Client: My target is a glutaredoxin-like protein from Pleosporales, possibly one domain of it: MFRATSRLLECQVTFFTRSTCGLCDTAKAVVQNVNKTRPLQYQEINVMEPGQEKWKEVYEFDTPVVHIDKASASETTTSSLKLMHRFKEEEVTKLMDEAERS

My starting antibody Fv is: VH: EVQLVQSGAEVKKPGSSVKVSCKASGGTSSIYAFSWVRQAPGQGLEWMGGIIRLFDTLNYAQKFQGRVTITADESTSTAYMELSSLRSEDTAVYYCARTSLDRYLITSWGQGTLVTVSS VL: NFMLTQPHSVSESPGKTVTISCTRSSGSIEDNDVYWYQQRPGSAPTTVIYRYDQRPSGVPDRFSGSIDSSSNSASLTISGLKTEDEADYYCQSSDSTTGDVVFGGGTKLTVL

Where does it sit?

Consultant: The site runs from the target's helical E57 and V58 into a loop carrying F61 and D62, and includes M84, H85 and R86. Numbering is sequential along each chain. All structures and binding changes here are predictions, not measurements. Each mutant is compared with the parent, the best design so far.

Client: What about heavy-chain T28S, F55L and D102L?

Consultant: Computed binding is about unchanged, so the parent stays. L102 removes a negative charge beside target D62, hydrogen-bonds to it through the backbone and reaches target M84, which L55 still touches. S28 loses a hydrogen bond to target E57, so gains and losses may cancel.

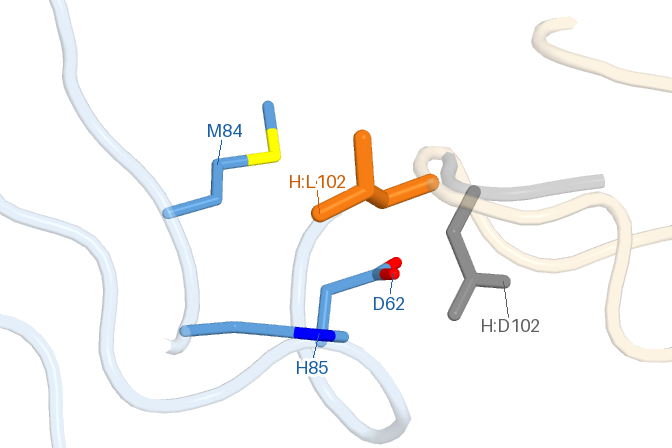
Heavy-chain D102L, old side chain gray and new orange, with target D62, M84 and H85 in blue. In every panel, a dashed line is a polar contact in that particular model; the description keeps to bonds found in a majority of the models.

Client: Heavy-chain L105K and T107S?

Consultant: They are expected to hurt. Both original residues lie against target F61, and the mutant has no reliable placement. A charge and a smaller side chain probably suit that ring less well.

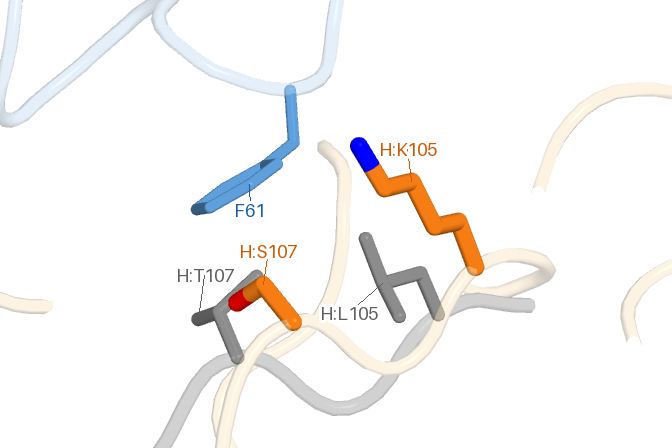
Heavy-chain L105K and T107S beside target F61.

Client: Heavy-chain G27Q, R98E and D102N?

Consultant: Computed binding goes down, and the pose is uncertain. R98 donates a hydrogen bond to the backbone of target E57. Glutamate cannot, and may repel that acid, though the other mutations could contribute.

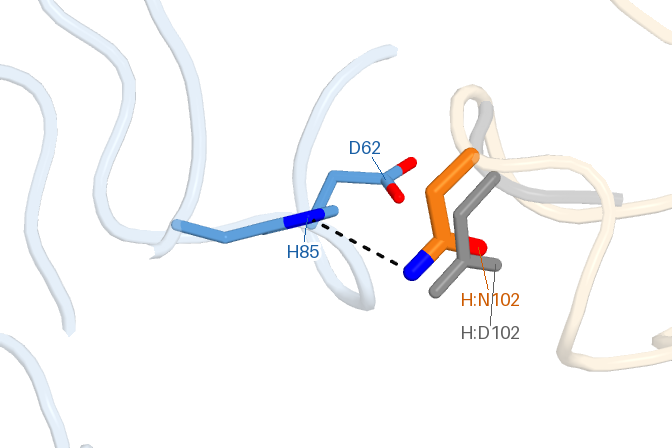
Heavy-chain D102N with target D62 and H85.

Client: Heavy-chain G27Y and S100Y?

Consultant: This is expected to be a weaker binder. G27 and S100 only graze target E57 and D62, respectively. Tyrosines may crowd the interface, but no dependable structure confirms it.

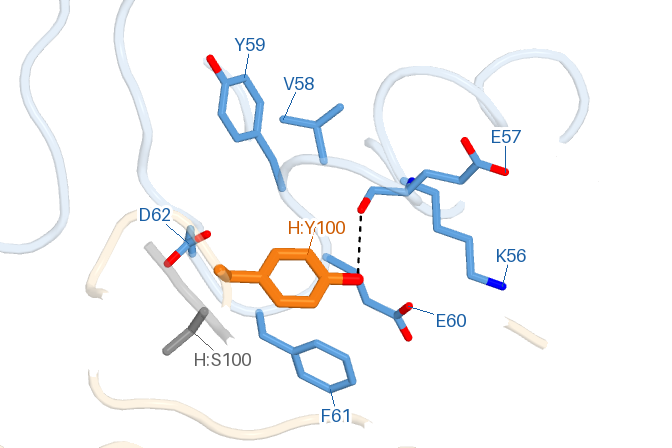
Heavy-chain S100Y with target K56 through D62.

Client: Heavy-chain T28S and S100A?

Consultant: They are predicted to be harmless, but are not kept. S28 loses its backbone hydrogen bond to target E57, while heavy-chain D102 gains one to target D62. A100 makes little contact, and the serine hydroxyl seems dispensable.

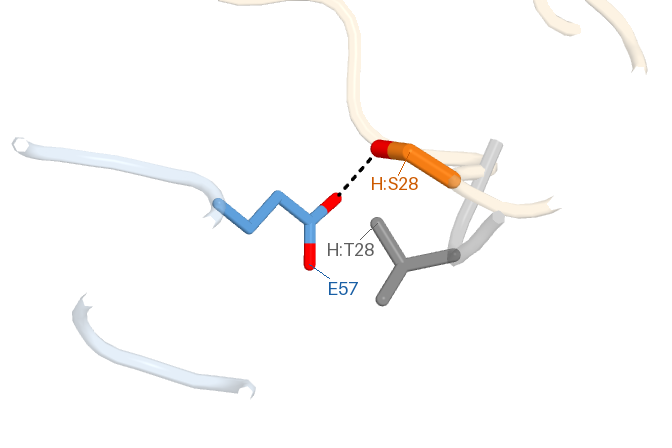
Heavy-chain T28S at target E57, with the old binder laid onto the new pose.

Client: Heavy-chain S100T and D102N?

Consultant: The mutant is level by the score, so the parent stays. N102 removes the charge near target D62, and light-chain D33 gains a salt bridge to target R86. Possibly offsetting that, N102 only brushes target H85, and heavy-chain L105 loses its packing against target F61.

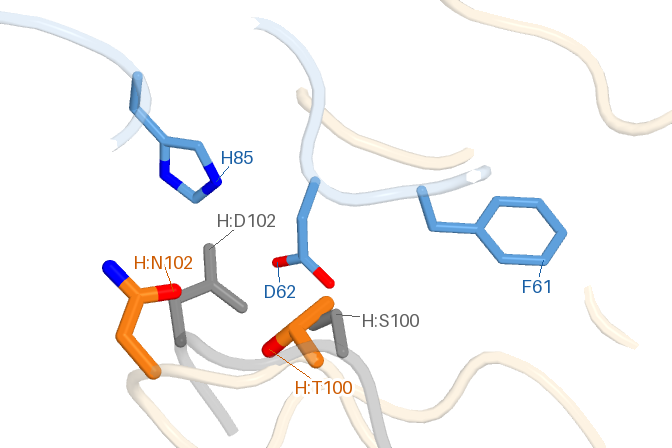
Heavy-chain S100T and D102N with target F61, D62 and H85.

Client: Heavy-chain L101H and D102V?

Consultant: Computed binding goes up, making this the parent. H101 keeps leucine's contacts and adds a hydrogen bond to the backbone of target V58. V102 rests against target M84 and H85, plausibly replacing repulsion from target D62 with nonpolar packing. Light-chain R51 also gains contacts. Neither mutation can be credited alone.

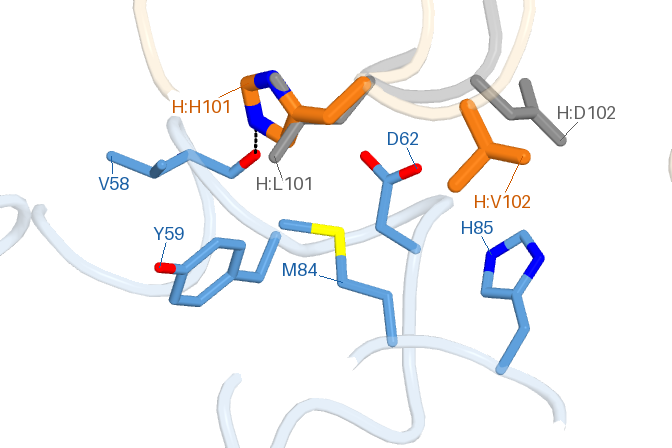
Heavy-chain L101H and D102V with target V58, Y59, D62, M84 and H85.

Client: Heavy-chain Y32N and V102L, with light-chain Q54E?

Consultant: They are expected to hurt badly, and no trustworthy pose emerges. Y32 covers target V58 and T78, which asparagine probably cannot do. Leucine at 102 appears in an earlier neutral mutant, making it a less likely cause.

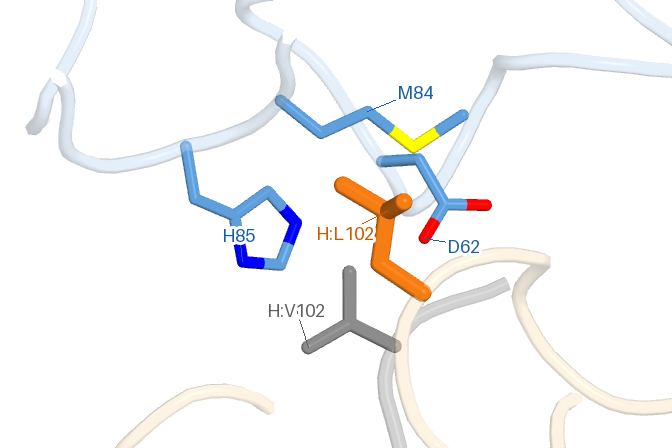
Heavy-chain V102L laid onto the parent's pose, with target D62, M84 and H85.

Client: Light-chain D33N, Y50A and R51K?

Consultant: This mutant is inferior by the score. N33 trades a salt bridge to target R86 for hydrogen bonding. A50 gives up tyrosine's bond to target R18 and packing against target F61. K51 keeps target T63 and H85 but loses L23 and the F61 backbone. Any of these losses could matter.

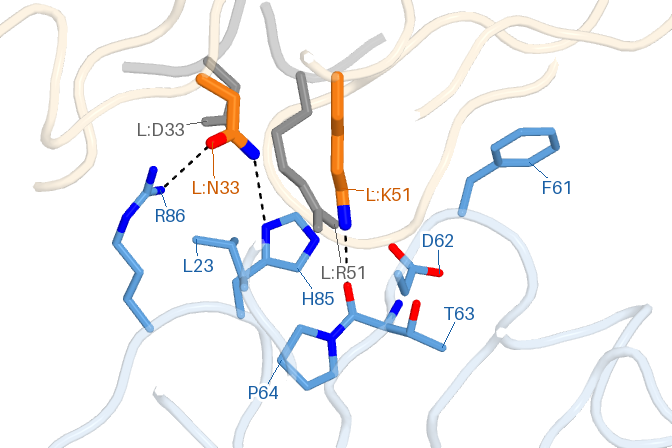
Light-chain R51K and D33N with target L23, F61, T63, H85 and R86.

Client: Heavy-chain S100R and V102E, with light-chain P56V?

Consultant: Computed binding goes down sharply, leaving the placement unclear. E102 returns an acid to the neighborhood of target D62, and R100 may be too bulky. V56 also replaces a proline lying against target F61.

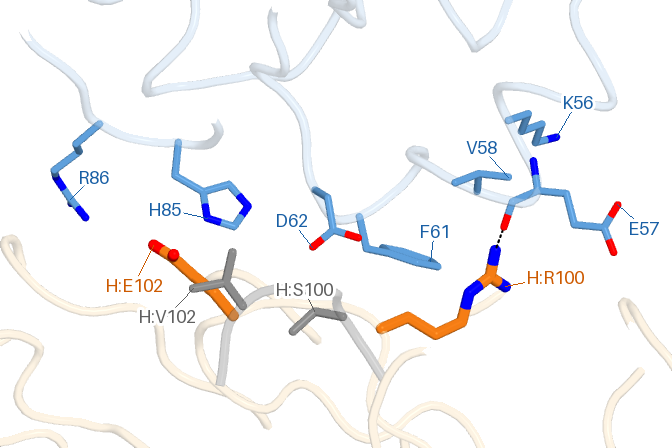
Heavy-chain S100R and V102E with target E57, F61, D62 and H85.

Client: Heavy-chain Y32F and L54G?

Consultant: These are predicted to be very harmful. Y32, against target V58 and T78, loses its hydroxyl. L54 only skims the target, but glycine could loosen its loop. Without a credible pose, the contacts don't explain so large a drop.

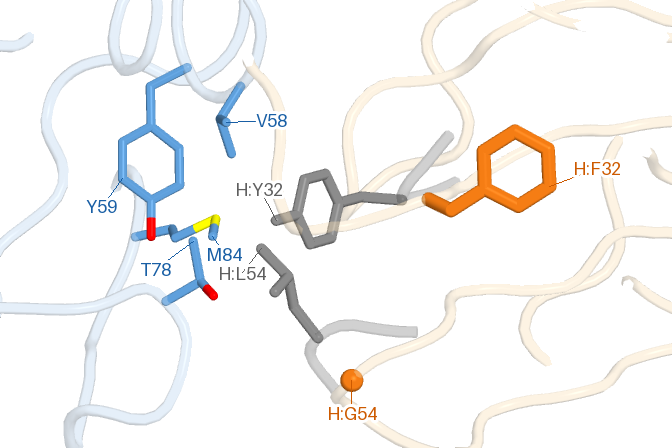
Heavy-chain Y32F and L54G laid onto the parent's pose, with target V58, Y59, T78 and M84.

Client: Heavy-chain R98Y, S100R and H101Q?

Consultant: This is expected to be a far weaker binder, with no settled pose. R98 and H101 hydrogen-bond to the target backbone at E57 and V58. Replacing both while enlarging position 100 probably disrupts that fit.

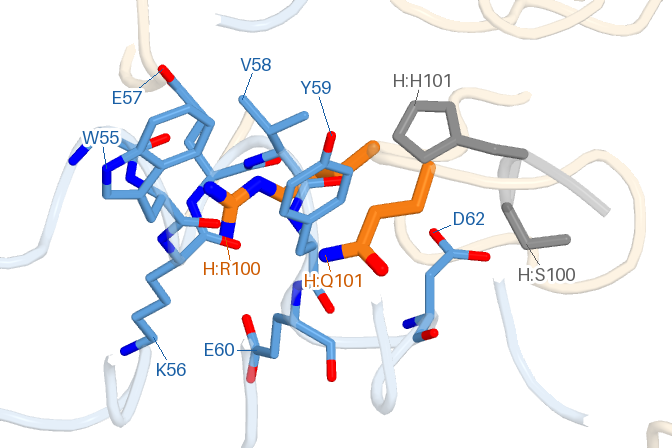
Heavy-chain H101Q and S100R laid onto the parent's pose, with target E57, V58, Y59 and D62.

Client: Heavy-chain H101N and light-chain Y35V?

Consultant: Computed binding holds steady, and the parent stays. N101 preserves histidine's hydrogen bonds and adds one to target D62, perhaps making up for lost packing against target Y59. Neither residue at 35 touches the target consistently.

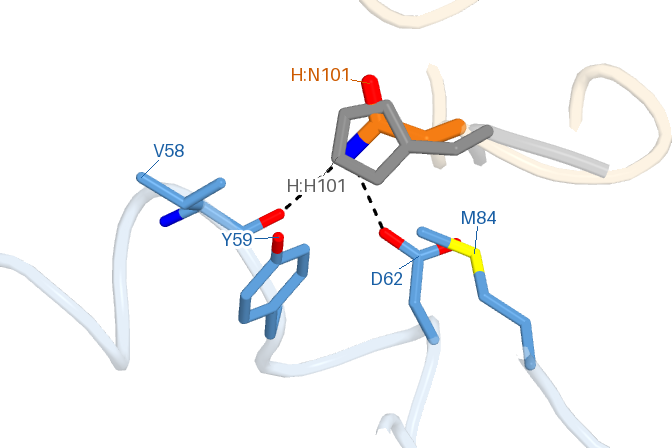
Heavy-chain H101N with target V58, Y59, D62 and M84.

Client: Light-chain Q54R and P56M?

Consultant: They are expected to help, and both carry forward. Where Q54 merely brushes target T20, the longer arginine hydrogen-bonds to its backbone. M56 keeps proline's contact with target F61, and heavy-chain H101 gains a bond to target D62. The added bonds may explain the gain.

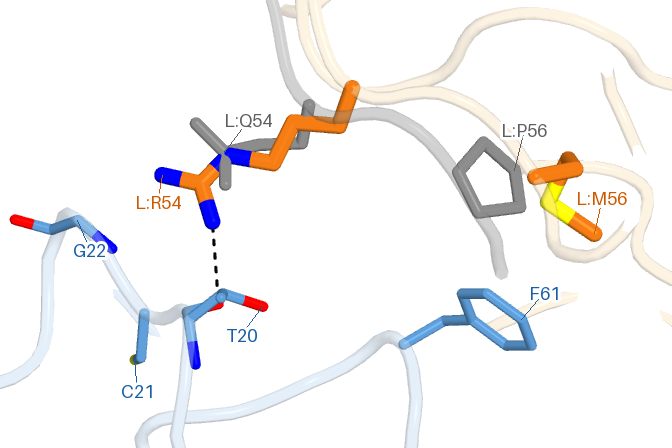
Light-chain Q54R and P56M with target T20, C21, G22 and F61.

Client: Heavy-chain H101S and light-chain M56F?

Consultant: The pair is predicted to be harmful, and the pose shifts. S101 still hydrogen-bonds to target D62 but loses the backbone bond and the packing against target V58, D62 and M84. F56 still meets target F61, so serine's small size is the likelier cause.

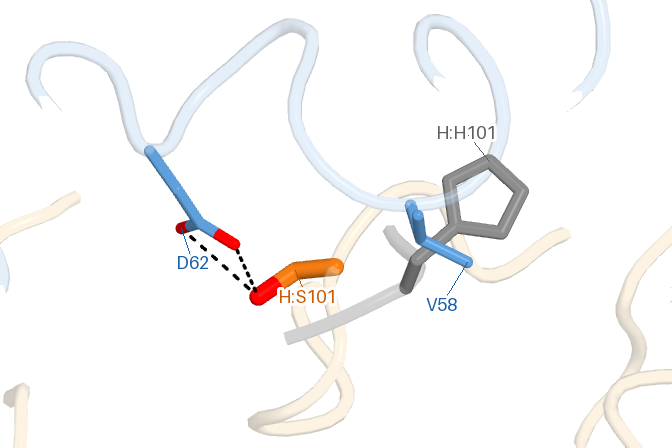
Heavy-chain H101S with target V58 and D62, the old binder laid onto the new pose.

Client: Heavy-chain S100M and L105T?

Consultant: This mutant is far inferior by the score and cannot be placed reliably. Methionine may not fit where serine grazes target F61 and D62, and threonine offers that ring less nonpolar surface than leucine.

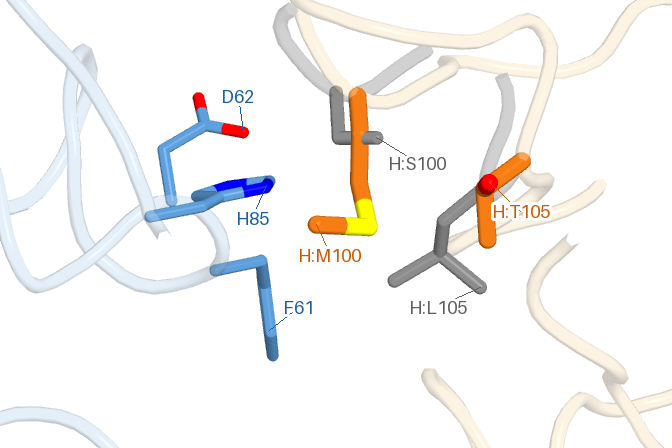
Heavy-chain S100M and L105T with target F61, D62 and H85.

Client: Heavy-chain R103G and T107V, with light-chain E30R?

Consultant: This is expected to be a stronger binder and becomes the parent. G103 removes a positive charge near target R86, and light-chain D33 recovers its salt bridge there, which the previous parent lacks. V107 gives target F61 a fully nonpolar partner of threonine's shape. R30 hardly reaches the target. Charge relief and packing are plausible causes, but neither is isolated.

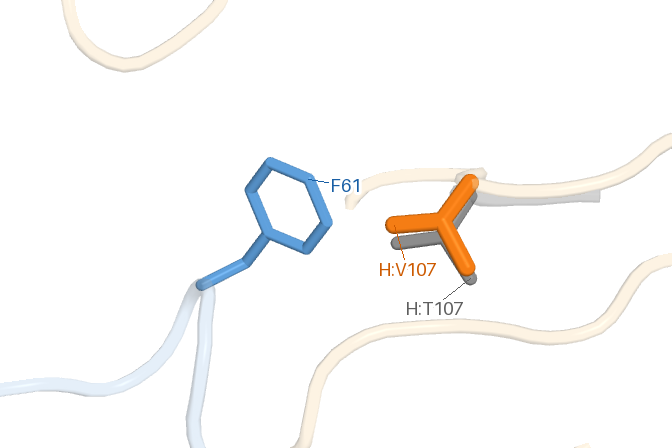
Heavy-chain T107V beside target F61.

Client: Heavy-chain S100N, with light-chain D33N and Y50I?

Consultant: Computed binding goes down steeply, with no convincing pose. N33 cannot form the salt bridge to target R86, I50 removes an aromatic partner of target F61, and N100 may crowd its site.

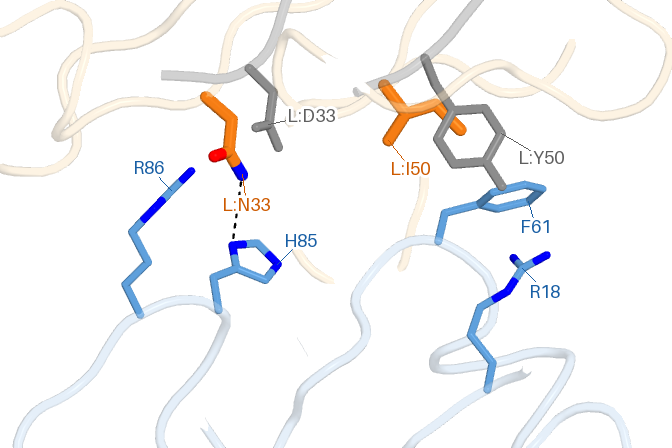
Light-chain D33N and Y50I with target R18, F61, H85 and R86.

Client: Which design is best overall?

Consultant: The one carrying heavy-chain L101H, D102V, R103G and T107V with light-chain E30R, Q54R and P56M. It is expected to be a far stronger binder than the start, with moderate confidence in its modelled interface: VH: EVQLVQSGAEVKKPGSSVKVSCKASGGTSSIYAFSWVRQAPGQGLEWMGGIIRLFDTLNYAQKFQGRVTITADESTSTAYMELSSLRSEDTAVYYCARTSHVGYLIVSWGQGTLVTVSS VL: NFMLTQPHSVSESPGKTVTISCTRSSGSIRDNDVYWYQQRPGSAPTTVIYRYDRRMSGVPDRFSGSIDSSSNSASLTISGLKTEDEADYYCQSSDSTTGDVVFGGGTKLTVL

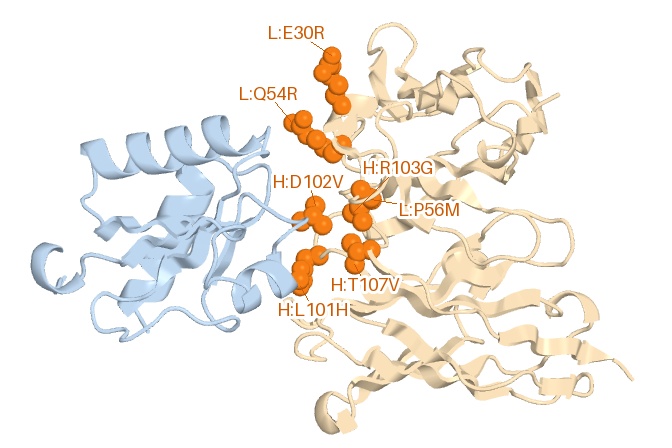
The final complex, target pale blue and binder pale orange, with mutated side chains as orange spheres.

Client: So what does this target want?

Consultant: The predictions favor surrounding target F61 with nonpolar or aromatic side chains: heavy-chain L105 and V107, and light-chain Y50 and M56. At target D62 and M84, they favor a heavy-chain 101 that both packs and hydrogen-bonds, histidine or asparagine, beside an uncharged 102 such as valine.

They also favor keeping heavy-chain Y32 against target V58, heavy-chain R98 and light-chain R51 and R54 as donors to the target backbone, and acidic light-chain D33 opposite target R86.

They disfavor acids near target D62, heavy-chain arginine 103 near target R86, and anything larger than threonine at heavy-chain 100. Since the mutations come in groups, each preference is an inference.